# Substitutions in a nanobody against a DUF4178 protein

The target was a DUF4178 domain-containing protein from Synechococcales.

Target sequence: MPQQRTLFNLQVGDVVQHLSRDWIVENTLVFDQEGFQWQEYYLRDGAEGVWLVVVDDDRIELSWMHQVPPEEVSVLFPLRDELVYQGIRYRLAEKGIANYRKTSRGSQQGGPCRFYDYAAPFDRVLSVEIYSASELLADSGEIEMCVGVRITPEALTLLPGDGRSVYS

Starting nanobody, numbered sequentially: QVQLVESGGGLVQAGGSLRLSCAASGFTFSNYDMNWFRRAPGKEREFVAAISRSGGATFYTDSVQGRFTISRDHAKNTVSLQMNSLRPEDTAVYYCAADNVSGADLYDYWGQGTRVTVSA

A model of the two together, with the target as the first chain:
Amino acid sequence: MPQQRTLFNLQVGDVVQHLSRDWIVENTLVFDQEGFQWQEYYLRDGAEGVWLVVVDDDRIELSWMHQVPPEEVSVLFPLRDELVYQGIRYRLAEKGIANYRKTSRGSQQGGPCRFYDYAAPFDRVLSVEIYSASELLADSGEIEMCVGVRITPEALTLLPGDGRSVYS
Amino acid sequence: QVQLVESGGGLVQAGGSLRLSCAASGFTFSNYDMNWFRRAPGKEREFVAAISRSGGATFYTDSVQGRFTISRDHAKNTVSLQMNSLRPEDTAVYYCAADNVSGADLYDYWGQGTRVTVSA
Repeated sequence: MPQQRTLFNLQVGDVVQHLSRDWIVENTLVFDQEGFQWQEYYLRDGAEGVWLVVVDDDRIELSWMHQVPPEEVSVLFPLRDELVYQGIRYRLAEKGIANYRKTSRGSQQGGPCRFYDYAAPFDRVLSVEIYSASELLADSGEIEMCVGVRITPEALTLLPGDGRSVYS
Repeated sequence: QVQLVESGGGLVQAGGSLRLSCAASGFTFSNYDMNWFRRAPGKEREFVAAISRSGGATFYTDSVQGRFTISRDHAKNTVSLQMNSLRPEDTAVYYCAADNVSGADLYDYWGQGTRVTVSA
């Protein structure tokens, strides 16, 4: 069905319903690490933005993530096997280099990304993604650090928004 | 026994070139991302370049982008760093590092380093 959406085919303008709110997909990213792919969606409700991370690794794993304020990012460097953020101890679980493709309304871009994924008890996650070849990591626009929790697919309702949301 | 042995350092004039090599032994080389770091006198060690296990992705720090090229040779178990258009600020000890993506440590193995001196 052309209007049915899945976690793997969300497009810019689609709607994700979560926490009794409508979140509009603003950007889609596909990452590729040596043939293994996952997706990240930047979602907005007014001035508020969040990331939905979708990984299919034996089962679908979802994370609902908030960006760490840029002024808090630099104090966590250099990265270590363990990080403490807001009193929570996170342990490094995964790291690597991937290539990404980002789709926004009217544009695409891509390149390499270095990533570090941390975990803590109670489904807590912290991610660091570095998109620049520059190690001038104090330039906050080149590093994304996010914190969040794993969620289940049943927590979300997916609606096609492109064509309907734009036209309404 | 795991070893990473860097070679190819030396004294070179600004604008010149050097090729560093890192020979790996004692582990399954193809399972590791490979990295170069450097430490300038009086400074902290900094990231220079990385290459993925397959060689399909590379990442460089901004100050070397376009001048340095990382490569790996699975047949010889080596990673190399071709350094062109060298500048005095590239003077440092260069370290090779191996990173198993499934490990709990940021970098599993380190070499002892090779010194590069770039004169004005």

All structures and outcomes here were predicted by computation, and none was measured.

## Trial 1: A57I

A57I, in CDR2, was far superior to the starting design by the score. The alanine had only grazed target Ile97 and Asn99, whereas isoleucine packed along the strand at Ile97, Ala98 and Asn99. The larger hydrophobic side chain probably covered surface that a methyl group left exposed. This design became the reference.

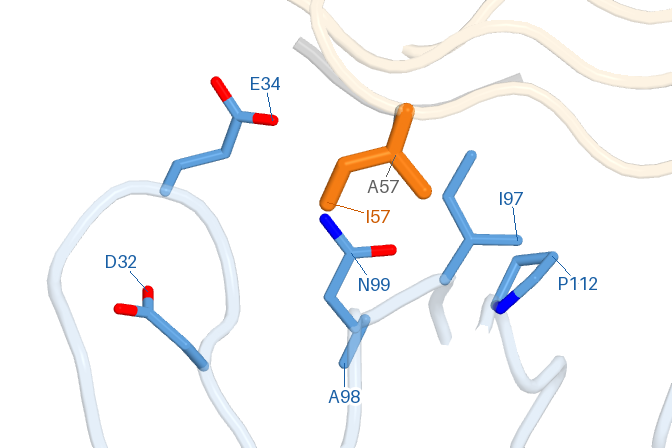
A57I near target Ile97, Ala98 and Asn99, with the old side chain gray, the new one orange and target residues blue. These views use one predicted model apiece and draw its polar contacts as dashes; the discussion ignores those that don't recur across predictions.

## Trial 2: G103N+A104P

The CDR3 pair G103N+A104P proved superior to the reference and was carried forward. Position 103 kept its backbone hydrogen bond with target Lys95, and Pro104 rested against target Ala93, replacing alanine's faint contacts nearby. Framework Asp62 also gained a hydrogen bond to the backbone of target Ala133. Both substitutions could have stiffened the loop, but their contributions were not separated.

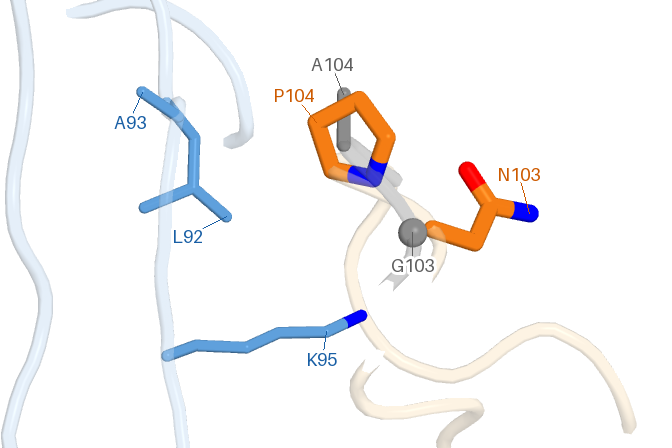
G103N+A104P beside target Leu92, Ala93 and Lys95.

## Trial 3: F59Y

By the score, F59Y in CDR2 was far inferior. Phenylalanine had lain against target Pro112, Cys113, Arg114, Ile130, Tyr131 and Ser132. Tyrosine gained a hydrogen bond to the Ile130 backbone but lost the Ser132 contact. The new bond may not have repaid the cost of stripping water from a hydroxyl and fitting it into this patch.

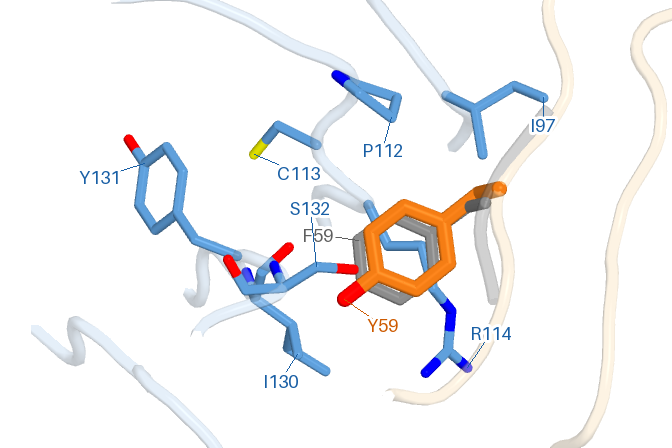
F59Y among target Pro112, Arg114, Ile130 and Ser132.

## Trial 4: G56H+D99K

Combining CDR2 and CDR3 substitutions in G56H+D99K gave a far inferior design, which could not be placed reliably on the target. In the reference, Gly56 had brushed target Glu34 and Asp99 had formed a salt bridge with target Lys95. Reversing that charge plausibly caused repulsion, although the histidine's bulk may also have mattered.

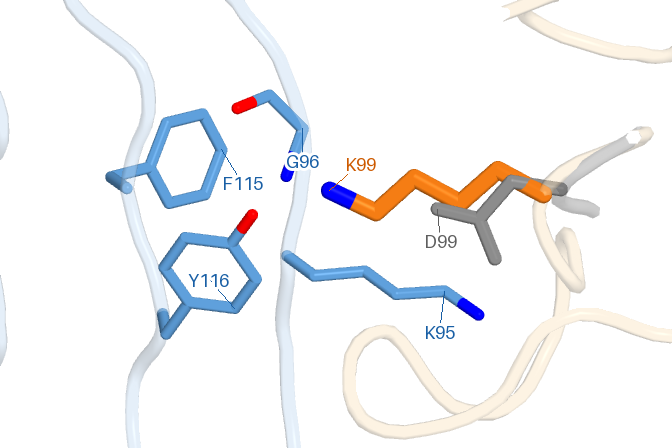
D99K laid onto the earlier design's pose, near target Lys95, Gly96 and Tyr116.

## Trial 5: V101W

V101W, in CDR3, scored as far inferior to the reference. Valine had made only glancing contact with target Gln33 and Lys95. Tryptophan packed against target Gln33 and Glu34, but backbone hydrogen bonds disappeared between binder Ser54 and target Glu34, and between binder Asn100 and target Lys95. Accommodating the indole probably nudged both loops out of position.

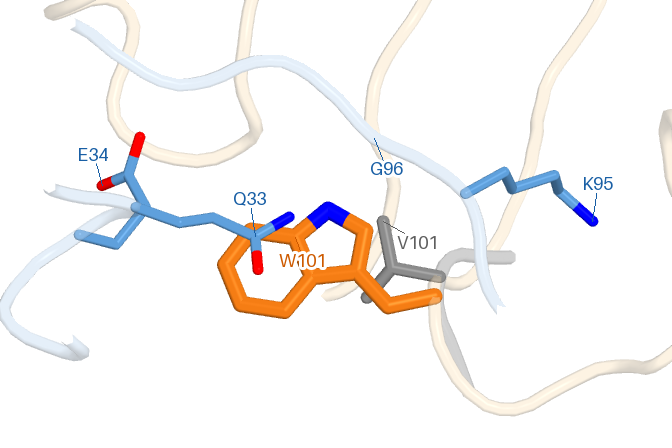
V101W with target Gln33, Glu34 and Lys95.

## Trial 6: I57A+P104A

Restoring two original alanines with I57A+P104A left the design far inferior. Ala57 retained target Ile97 but no longer packed against Ala98 or Asn99, while Ala104 still reached target Ala93. New contacts from binder Arg53 to target Glu34 and binder Gly56 to target Asn99 did not compensate. Together with trial 1, this suggested a cost at position 57, without excluding one at 104.

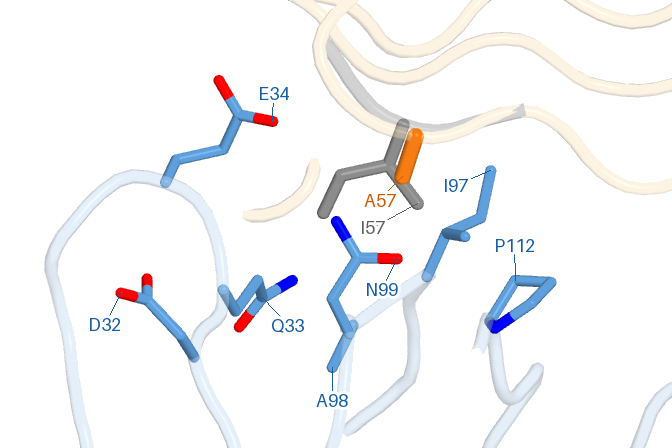
I57A opposite target Ile97, Ala98 and Asn99.

## Trial 7: N100L+P104A

With N100L+P104A in CDR3, the score was far inferior. Leu100 found no stable partner, and Ala104 merely skimmed target Leu92 in place of proline's packing against Ala93. Binder positions 100, 103 and 105 all lost their backbone hydrogen bonds with target Lys95, as did Ser54 with target Glu34. CDR3 seemed to have shifted, and either substitution could have been responsible.

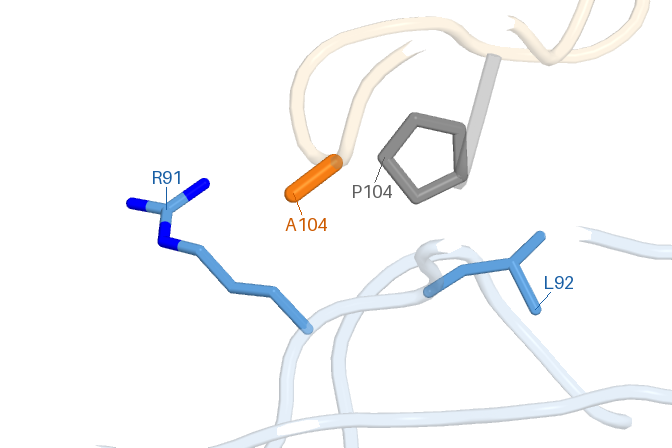
P104A near target Arg91 and Leu92, with the old binder laid onto the new pose.

## Trial 8: I51L

The CDR2 substitution I51L came out far inferior. Both isomers made only marginal contact with target Ile97, so their direct contacts did not explain the result. Binder Ser54 lost its backbone hydrogen bond with target Glu34, which hinted that Ile51 helped support the loop's shape.

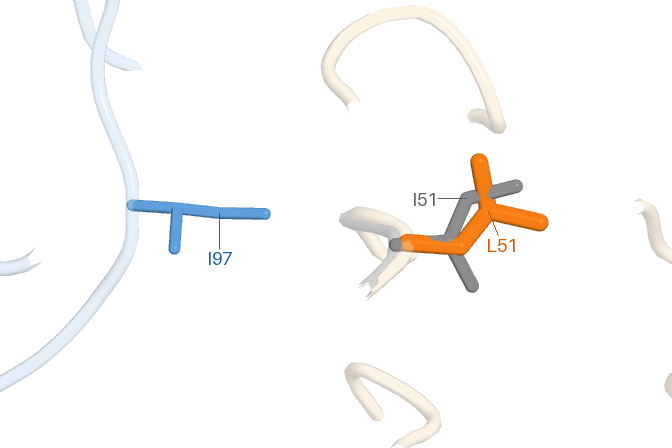
I51L next to target Ile97.

## Trial 9: L106D+Y107I

L106D+Y107I, late in CDR3, was inferior by the score. Leu106 had nestled against target Arg80, Leu92 and Tyr116, with a backbone hydrogen bond to Asp81, and binder Tyr107 had hydrogen-bonded to target Arg114 and Tyr116. Neither replacement held a contact. Aspartate presumably suited that packing poorly, and isoleucine had no hydroxyl to offer.

Binder Asn100 and Asn103 also let go of target Lys95, which paired with binder Asp108, while binder Phe37 and Trp110 met target Pro78.

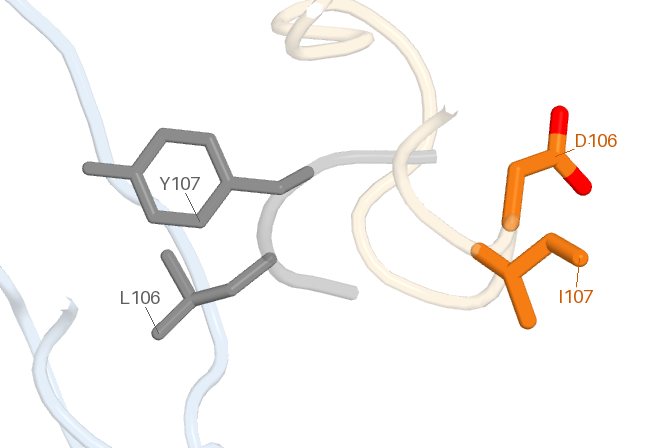
L106D+Y107I, with the old binder laid onto the new pose and no target residue close enough to draw.

## Trial 10: S52K+Y107H

The design carrying S52K+Y107H was far inferior, and its placement on the target was uncertain. In CDR2, Ser52 had fitted against target Glu34 and Ile97, hydrogen-bonding to the glutamate. Lysine may have been too long for that space despite its complementary charge. Histidine also put Tyr107's hydrogen bonds at risk, so the cause remained ambiguous.

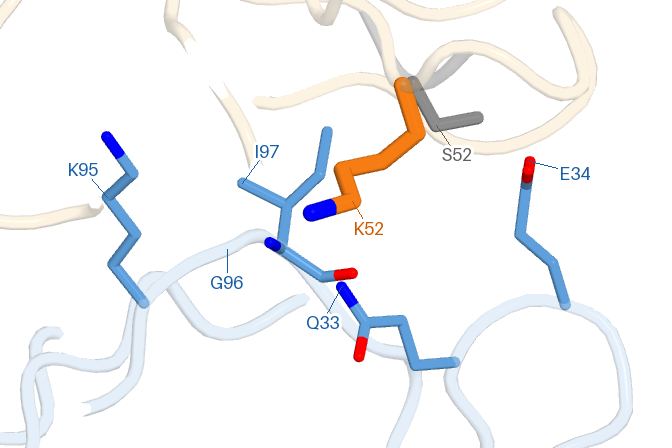
S52K laid onto the earlier design's pose, beside target Glu34 and Ile97.

## Trial 11: D99E+D105S

D99E+D105S, in CDR3, scored about level with the reference and was not kept. Glu99 preserved the salt bridge with target Lys95. Ser105 replaced a close approach of like charges with a hydrogen bond to target Asp81, and retained the backbone bond with Lys95. Either both changes mattered little or their effects offset each other.

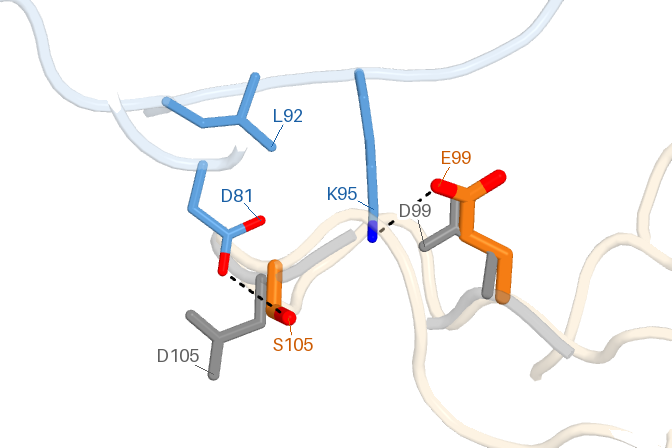
D99E+D105S with target Asp81, Leu92 and Lys95.

## Trial 12: D99Y

On its own, D99Y was far inferior by the score. The salt bridge with target Lys95 vanished, and the nanobody adopted a different pose, with Tyr99 against target Ile97 and Pro112. Alongside the lysine and glutamate variants, this suggested that a negative charge at position 99 helped orient the binder.

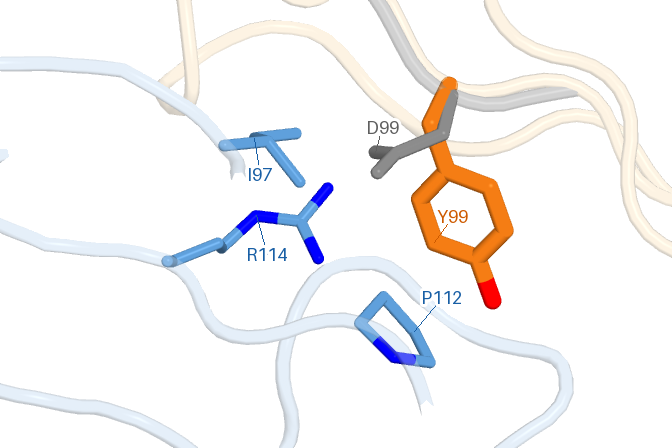
D99Y near target Ile97, Pro112 and Arg114, with the old binder laid onto the new pose.

## Trial 13: L106F

L106F yielded an inferior design. Phenylalanine kept none of leucine's contacts around target Arg80, Leu92 and Tyr116. Much as in trial 9, binder Asn100 and Asn103 released target Lys95, binder Asp108 paired with it, and binder Trp110 reached target Pro78. Hydrophobicity alone seemed insufficient, perhaps because the site fitted a branched side chain better than a flat ring.

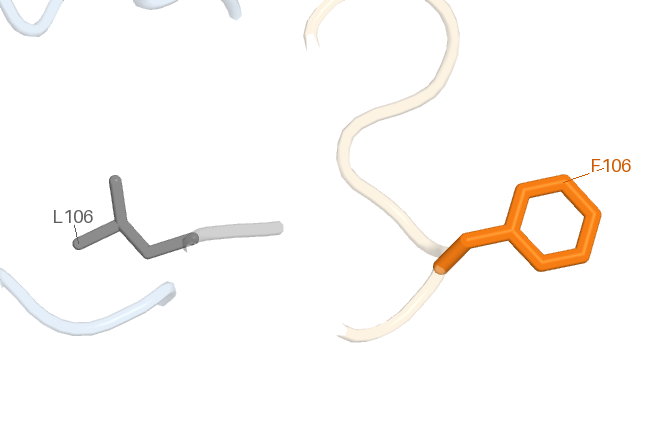
L106F, with the old binder laid onto the new pose and no target residue within drawing range.

## Trial 14: G56S+V101P

G56S+V101P, spanning CDR2 and CDR3, was superior by the score and became the reference. Ser56 turned glycine's slight contact with target Glu34 into a hydrogen bond. Pro101, like valine, only grazed target Gln33 and Lys95, and binder Tyr107 lost its bond to target Arg114. The gain could have come from the added hydroxyl, a more constrained CDR3, or both.

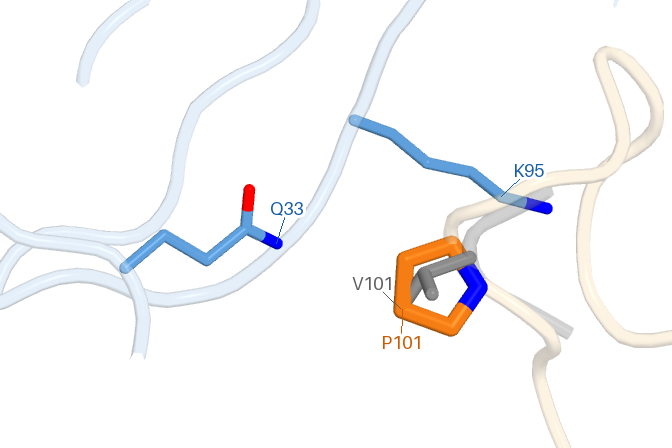
V101P beside target Gln33 and Lys95.

## Trial 15: F59P+Y107K

Against that reference, F59P+Y107K was far inferior. Pro59 touched target Ile97, Pro112 and Arg114 but lacked the phenyl ring's reach to Cys113 and to Ile130 through Ser132. Lys107 lost the hydrogen bond to target Tyr116 and settled on no other partner. Once more, target Lys95 exchanged binder Asn100 and Asn103 for Asp108. Losses in both loops probably contributed.

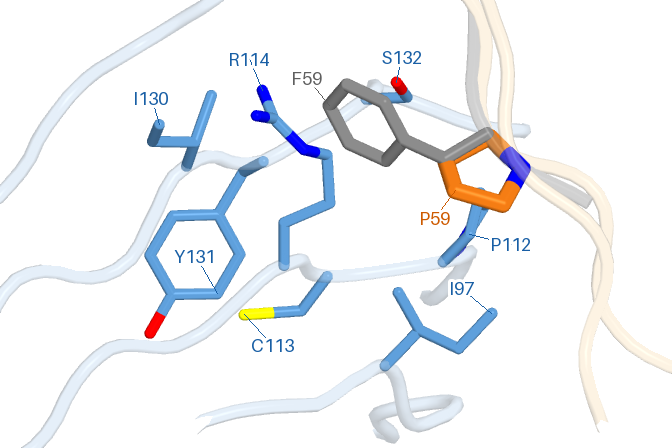
F59P among target Ile97, Pro112, Arg114 and Ile130.

## The best design and what the predictions favored

The best design came from trial 14 and carried G56S+A57I+V101P+G103N+A104P. It was far superior to the start by the score, with a confidently predicted interface.

Final sequence: QVQLVESGGGLVQAGGSLRLSCAASGFTFSNYDMNWFRRAPGKEREFVAAISRSGSITFYTDSVQGRFTISRDHAKNTVSLQMNSLRPEDTAVYYCAADNPSNPDLYDYWGQGTRVTVSA

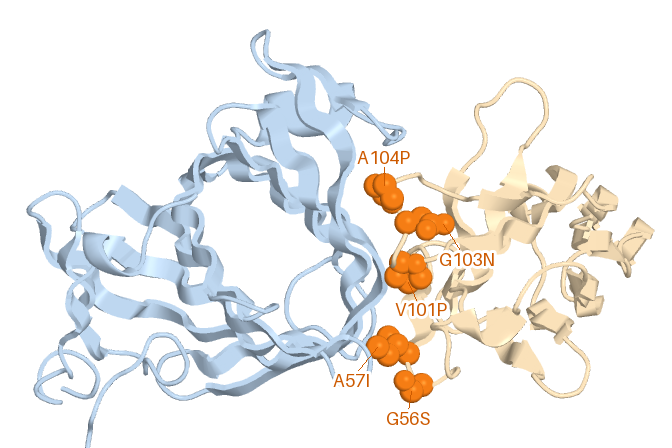
The whole final complex, with the target pale blue, the binder pale orange and side chains that differ from the start as orange spheres.

In CDR2, the predictions favored small hydrogen-bonding side chains around target Glu34, supplied by Ser52, Ser54 and Ser56, with Arg53 adding a salt bridge. Beside these they favored hydrophobic packing: Ile57 along the target strand from Ile97 to Asn99, and Phe59 across the patch around target Pro112 and Ile130.

In CDR3, they favored an acidic residue at 99 facing target Lys95, and a loop shape that let positions 100, 103 and 105 make backbone hydrogen bonds with that lysine. Prolines at 101 and 104 were compatible with this shape. Leu106 supplied aliphatic packing near target Leu92, and Tyr107 a hydrogen bond to target Tyr116.

The changes to avoid in the binder were loss of the acid at 99, large aromatics at 101 or 106, alanine at 57, and even the conservative F59Y and I51L. New contacts generally did not make up for disturbing the backbone hydrogen bonds with target Glu34 and Lys95.